The target is a DUF2511 domain-containing protein from Pseudomonadaceae.

Target sequence: MELNNLRPTLLSLALMAAAGCGSDAATDQAPNTETTQAKPGIVLISEEDFGDRWPFTQPEMHLTCLPGNAVVVMDVNSGVMYPVNGVANGKAQQMGMESLQTIWLENPNIEGTKISVGPIIEQGLSLCI

Starting nanobody, numbered sequentially like the target: QVQLVESGGGLVQPGGRLRLSCAASGFTFSFYDLQWYRQSPGTERELVAAIYAAGGGTDYGDSVKGRFTISRDNAKTTVYLEMNSLKPEDTATYYCSAVYGTKPYWGRGTQVTVSS

In silico complex, binder last:
Amino acid sequence: MELNNLRPTLLSLALMAAAGCGSDAATDQAPNTETTQAKPGIVLISEEDFGDRWPFTQPEMHLTCLPGNAVVVMDVNSGVMYPVNGVANGKAQQMGMESLQTIWLENPNIEGTKISVGPIIEQGLSLCI
Amino acid sequence: QVQLVESGGGLVQPGGRLRLSCAASGFTFSFYDLQWYRQSPGTERELVAAIYAAGGGTDYGDSVKGRFTISRDNAKTTVYLEMNSLKPEDTATYYCSAVYGTKPYWGRGTQVTVSS
């Protein structure tokens, strides 16, 4: 029966932690890296990128997220804003936005409805800070 | 897996009312448009009501305007159809539908029968 299971060397080398030291030495790559990207504030979105899921009458729009997770699209020429999600719709009157109905395409596959803006909402929310 | 489960159907007399519910799971509910359709034997499925992910937007079929109200509760991931002033012509299987993009998902339906 070995009673020196607590050999001094073992205890003194708890520090090898020192070694371990290794534990902290290599971690700098907390890379950290993937979190350094600033999200764009305003992006261009287009029918080319969305294909048959594109819901707007114009072929391109600017997309952004206003404070409070309010997703809006804007006419690329006039800058007129349109609310895309419920939060933005709640701000629409005070911010002078136009009704989404004026630029919202009918769904060719679901008669009597509009093309879903769900993909636009999802991308717009990725722009919020 | 997308799941849509309708409930609240049943037998009701003309002039009566019902409230349908559709519990949804397997997707981010707030990104989806929600719809109610109905179908009677020998007919095509027709839109009853739609409520959009873009808040404040609803559409109704002409035959139900003023009598039916669609609503959604994003916290409960549920869409509702409040049906008032029911007529025998409203007898159908009612289907819940969810759309992200252009292609819908469908529930299994719930039967509504309006008869004396």

All structures and binding changes described here are computed predictions, not measurements.

The first mutant combines A54->F, T102->K and P104->A. In the starting nanobody, the initial reference, A54 rests against target W104, P104 against target I110, and T102 makes only glancing contacts. The model suggests that affinity falls sharply. It finds no reliable binding mode, and the loss cannot be assigned to one mutation.

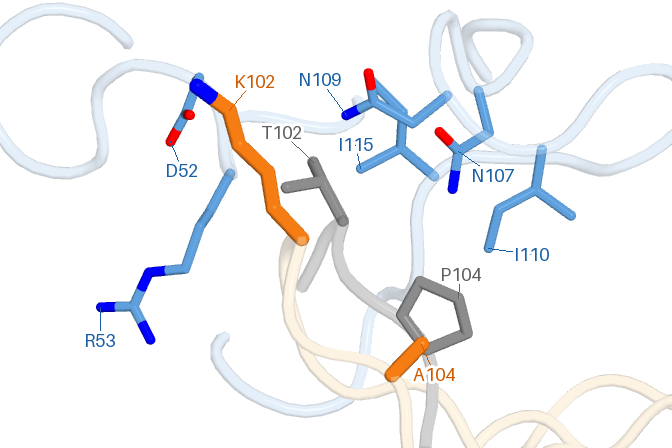
T102->K and P104->A are overlaid on the reference pose near target D52, R53, N107 and I110, with old side chains gray, new ones orange and target residues blue. Each close-up shows one of several predicted models, with close polar atoms joined by dashes; the text follows the consensus of the predictions, so the two can differ.

The next mutant carries Q35->V, D59->Q and V99->Y. Q35 and V99 both contact target I110, V99 also hydrogen-bonds through its backbone to target S116, and D59 grazes target G112 and K114. In the prediction, this looks like a worse binder than the reference. Q59 and Y99 form new hydrogen bonds along target G112 to K114, but V35 leaves target I110 and the backbone bond from position 99 disappears, losses that may outweigh the gains.

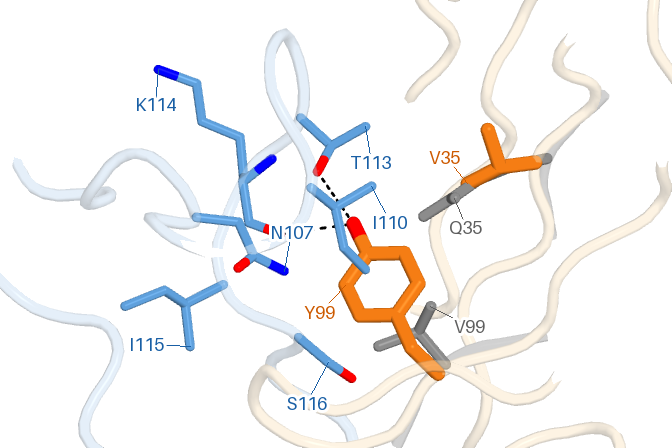
V99->Y and Q35->V are shown with target I110, T113, K114 and S116.

D33->E lengthens a CDR1 side chain that lies against target S116. The modelled complex binds less tightly than the reference. E33 hardly reaches that serine, and binder A54 shifts from target W104 to N85. With the charge unchanged, the extra length probably disturbs the fit.

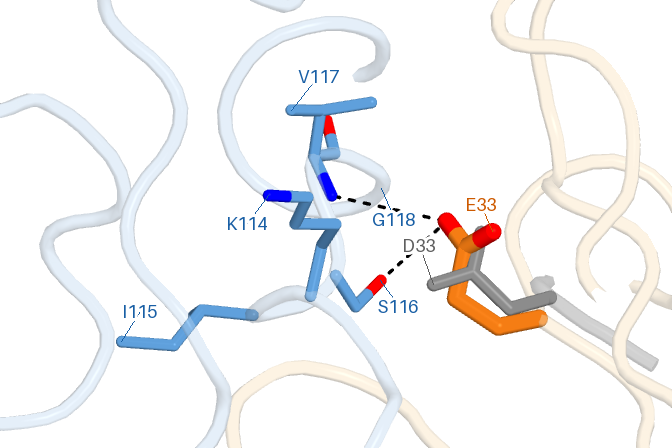
D33->E is shown beside target K114 to G118.

G56->N, G101->D and P104->V are introduced together. G56 brushes target N89, G101 shares a backbone hydrogen bond with target S116, and P104 contacts target I110. Against the reference, the predicted result is far worse. No dependable pose emerges. A side chain at position 101 might obstruct the backbone pairing, but this mutant does not isolate that effect.

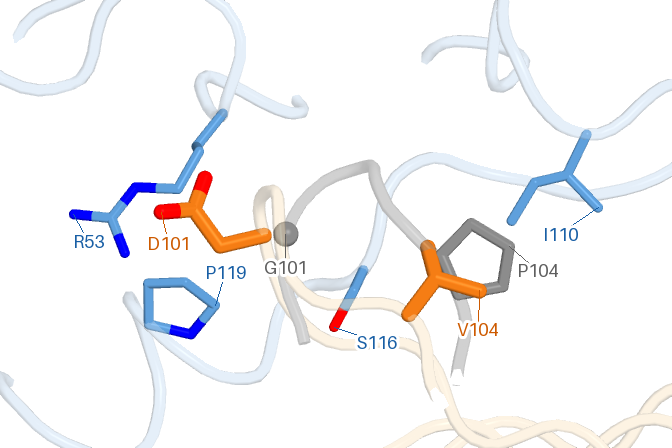
G101->D and P104->V are overlaid on the reference pose with target R53, I110, S116 and P119.

F31->D replaces a CDR1 ring that sits on I121, E122 and L125 of a target helix. It is predicted to be a major setback. The model cannot place the mutant with confidence. Aspartate would likely leave the helix's hydrophobic side chains uncovered and bring a negative charge close to target E122.

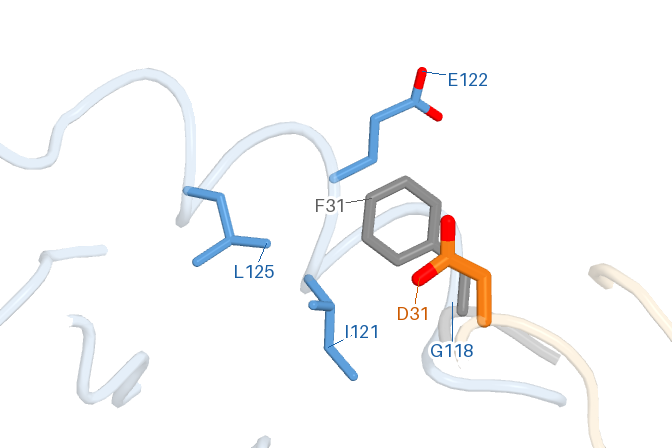
F31->D is shown with target I121, E122 and L125.

Y100->W, G101->Q and T102->Y alter consecutive CDR3 residues. Y100 covers target G118 and P119 and hydrogen-bonds to target E122, G101 pairs with the backbone of target S116, and T102 is only loosely engaged. On this prediction, binding would be much weaker. No convincing complex forms, perhaps because the loop cannot accommodate so much added bulk.

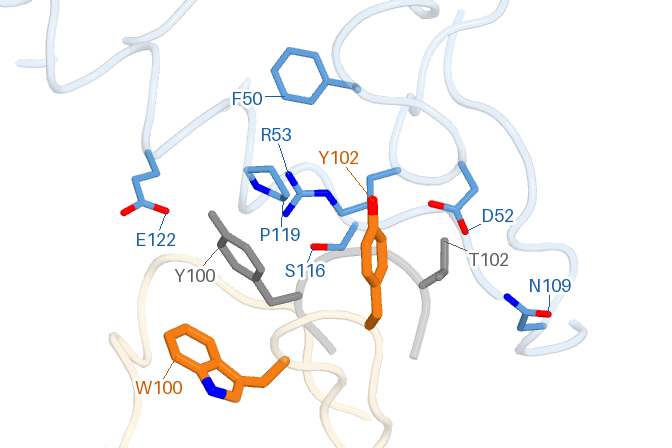
T102->Y and Y100->W are overlaid on the reference pose with target D52, R53, P119 and E122.

Y100->W is then made alone, replacing the tyrosine that contacts target G118, P119 and E122. The model suggests lower affinity than the reference. W100 keeps the first two contacts and reaches target R53, but loses the hydrogen bond to target E122, which the larger ring apparently cannot make up for. The milder loss implies that mutations at 101 or 102 contributed in the preceding mutant.

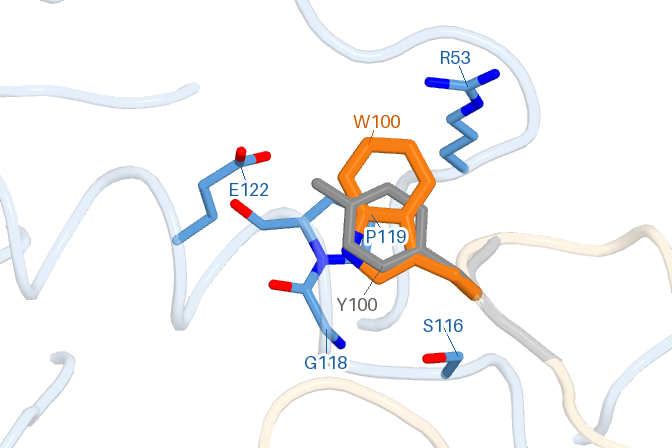
Y100->W is shown with target R53, G118, P119 and E122.

A53->V, G55->Q and G56->D enlarge three CDR2 residues that only skim target N85, G86, N89 and I121. This mutant looks like a better binder in the model and becomes the reference. V53 nestles against target V117 and I121. Q55 hydrogen-bonds to the backbone of target P83, pairs backbone to backbone with V84, and contacts target N89 and L100, while D56 stays peripheral. Elsewhere, binder Y37 gains a hydrogen bond to the backbone of target E111. Filling space around CDR2 plausibly helps, though the three contributions cannot be separated.

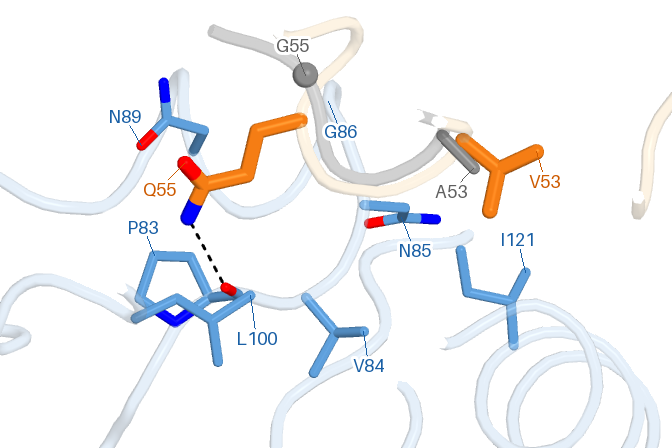
G55->Q and A53->V are shown with target P83, V84, N89, L100 and I121.

T102->Y changes a residue that now contacts target N107 and I115 and makes backbone hydrogen bonds to target N107 and N109. The predicted complex binds less tightly than the reference. Y102 reaches target D52 and R53 and hydrogen-bonds to the former, but gives up its packing on N107 and I115 and the backbone bond to N109. The compact threonine seems to seat the loop better.

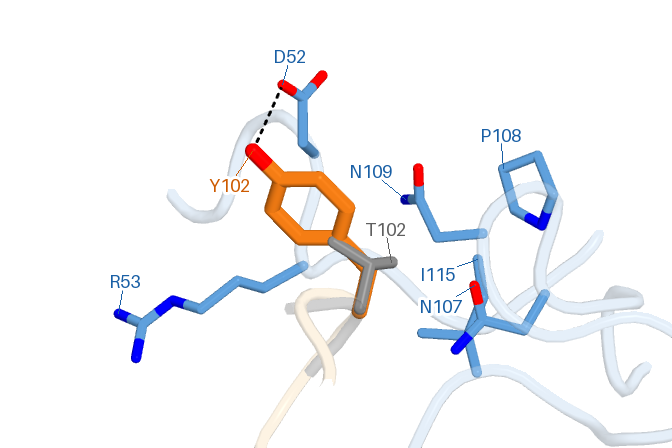
T102->Y is shown with target D52, R53, N107, N109 and I115.

P104->A removes the CDR3 proline ring that rests on target I110. The computed comparison with the reference comes out worse. Alanine scarcely touches the isoleucine, and binder T102 loses its backbone bond to target N107. Proline probably supplies both a hydrophobic contact and a restraint on loop shape.

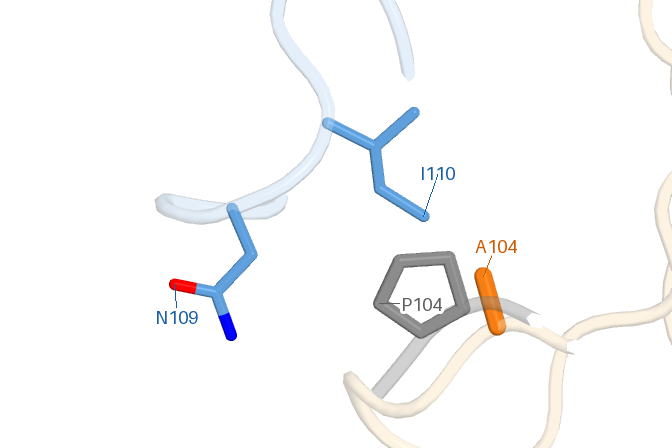
P104->A is shown with target N109 and I110.

F31->I puts a branched side chain in place of the ring on target I121, E122 and L125. The prediction makes this a severe setback. I31 retains only the contact with target E122. Together with the aspartate result, this suggests that the site needs the reach and breadth of a ring as well as hydrophobicity.

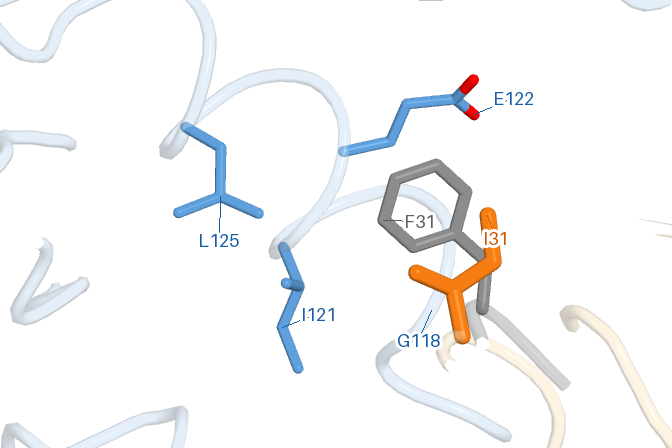
F31->I is shown with target I121, E122 and L125.

Y52->K replaces a CDR2 tyrosine that lies across target W104, T113 and K114 and hydrogen-bonds to the K114 backbone. On this prediction, binding would weaken greatly. K52 keeps only target W104, and binder Y37, L47 and V53 also lose contacts. A flexible, positively charged chain is probably a poor substitute for a broad ring beside a target lysine.

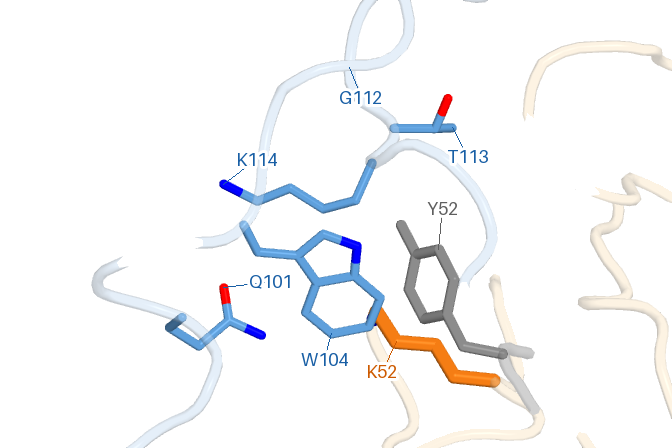
Y52->K is shown with target W104, T113 and K114.

T58->I alters a CDR2 residue with no persistent target contact. The model suggests higher affinity, and the mutation joins the reference. I58 does not engage the target either, so the contacts do not explain the gain.

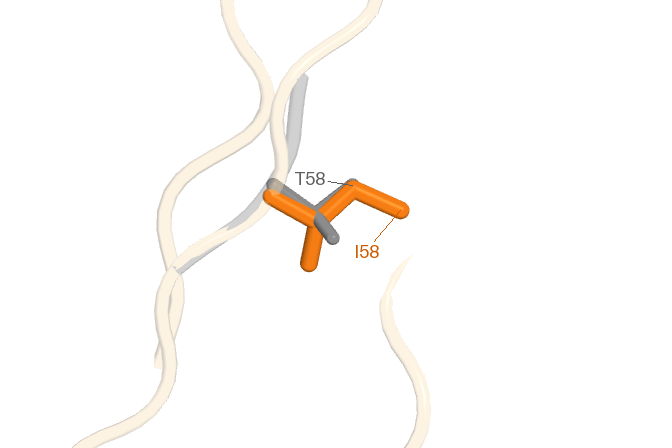
T58->I is shown with no target residue close enough to draw.

Y100->R brings a positive charge to the position that covers target G118 and P119 and bonds to target E122. The mutant is predicted to be a far worse binder than the reference. R100 forms a salt bridge with target E122, but loses G118 and sits near the like-charged target R53. Repulsion and poorer packing probably cost more than the salt bridge returns.

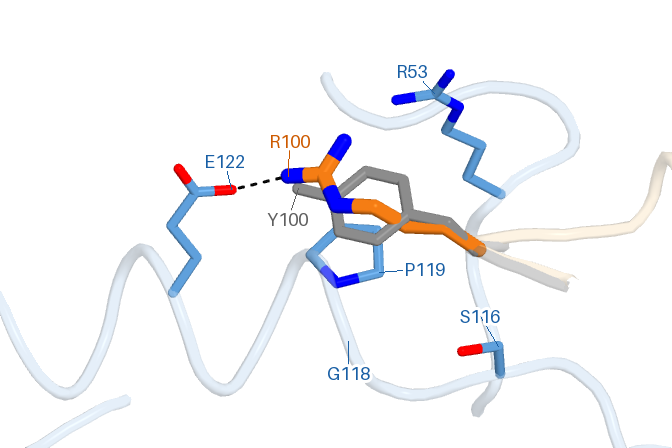
Y100->R is shown with target R53, G118, P119 and E122.

F31->Y, D56->I and Y100->F are combined. F31 contacts target I121, E122 and L125, D56 grazes target G86, and Y100 lies on target G118 and P119 while bonding to E122. The modelled complex binds much less tightly than the reference. Both rings keep their packing and I56 reaches target N89 and W104, but F100 lacks the hydroxyl for target E122, and binder Q55 loses both hydrogen bonds to the target. These missing bonds may explain the loss, although no single mutation can be blamed.

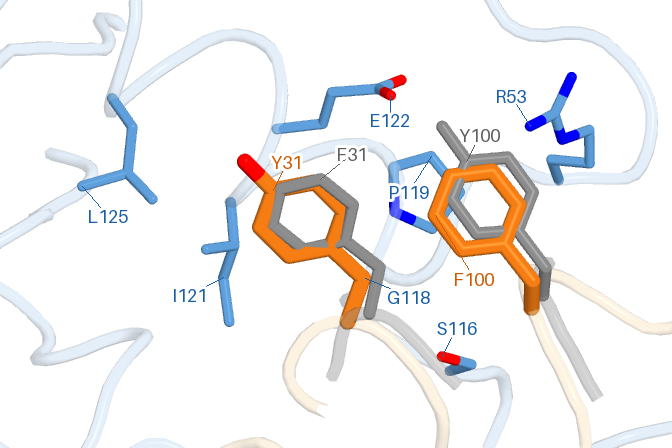
Y100->F and F31->Y are shown with target G118, P119, I121, E122 and L125.

S97->H enlarges a residue at the base of CDR3 that lightly touches target I110. The computed outcome is far worse than the reference. H97 presses against the isoleucine, but binder V99 and T102 lose backbone bonds to target S116 and N107, and binder L47 leaves target G112. The ring likely wedges the surfaces apart.

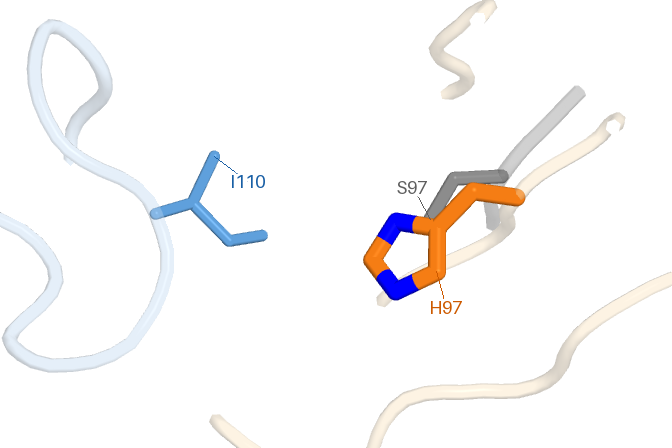
S97->H is shown with target I110.

G57->L adds a side chain at a CDR2 position with no lasting target contact. It is predicted to be an improvement and is retained. L57 settles against target W104, probably burying more of the hydrophobic ring that binder Y52 and A54 already touch.

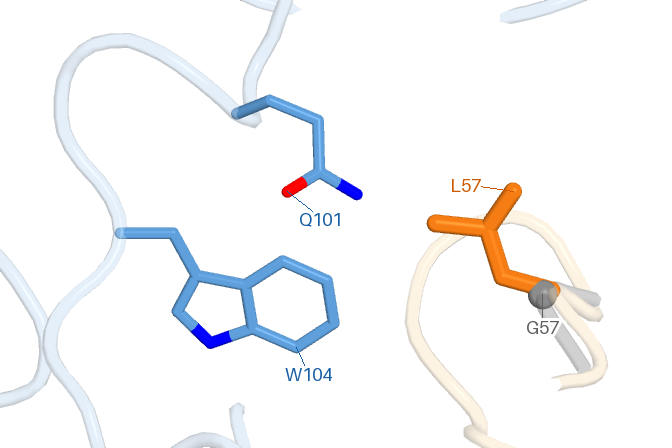
G57->L is shown with target Q101 and W104.

The best design overall carries A53->V, G55->Q, G56->D, G57->L and T58->I, all in CDR2. It is predicted to bind far better than the starting nanobody, with a confidently modelled interface.

Final sequence: QVQLVESGGGLVQPGGRLRLSCAASGFTFSFYDLQWYRQSPGTERELVAAIYVAQDLIDYGDSVKGRFTISRDNAKTTVYLEMNSLKPEDTATYYCSAVYGTKPYWGRGTQVTVSS

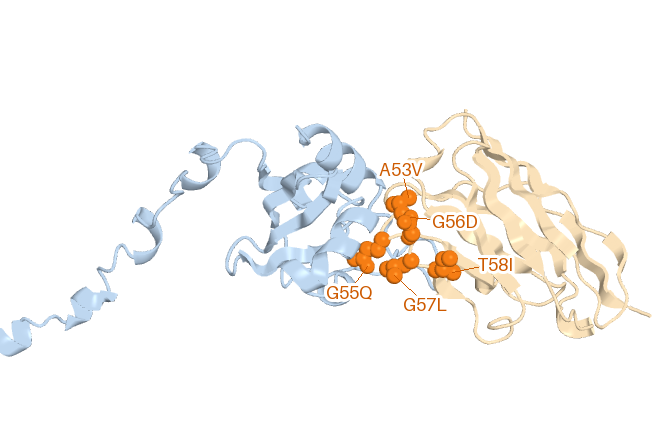
The final complex shows the target in pale blue, the binder in pale orange and the side chains that differ from the start as orange spheres.

The predictions favor a binder that covers the target's hydrophobic patches while hydrogen-bonding to its exposed backbone. Three aromatic binder residues appear central: phenylalanine at 31 on target I121 and L125, tyrosine at 52 across target W104 to K114, and tyrosine at 100 on target P119 with its hydroxyl bonded to E122. CDR2 has room for added side chains, with leucine at 57 on target W104 and, as part of a jointly tested set, valine at 53 on target V117 and I121 and glutamine at 55 along target P83 and V84. Isoleucine at 58 is favored without an evident contact.

In CDR3, the predictions favor keeping the compact S97, V99, G101 and T102, which allow backbone bonds to target S116, N107 and N109, and keeping binder P104 on target I110. They disfavor added bulk at 97 or 102, a longer acid at 33, charged replacements for the three aromatic residues, and new contacts gained at the expense of existing backbone hydrogen bonds.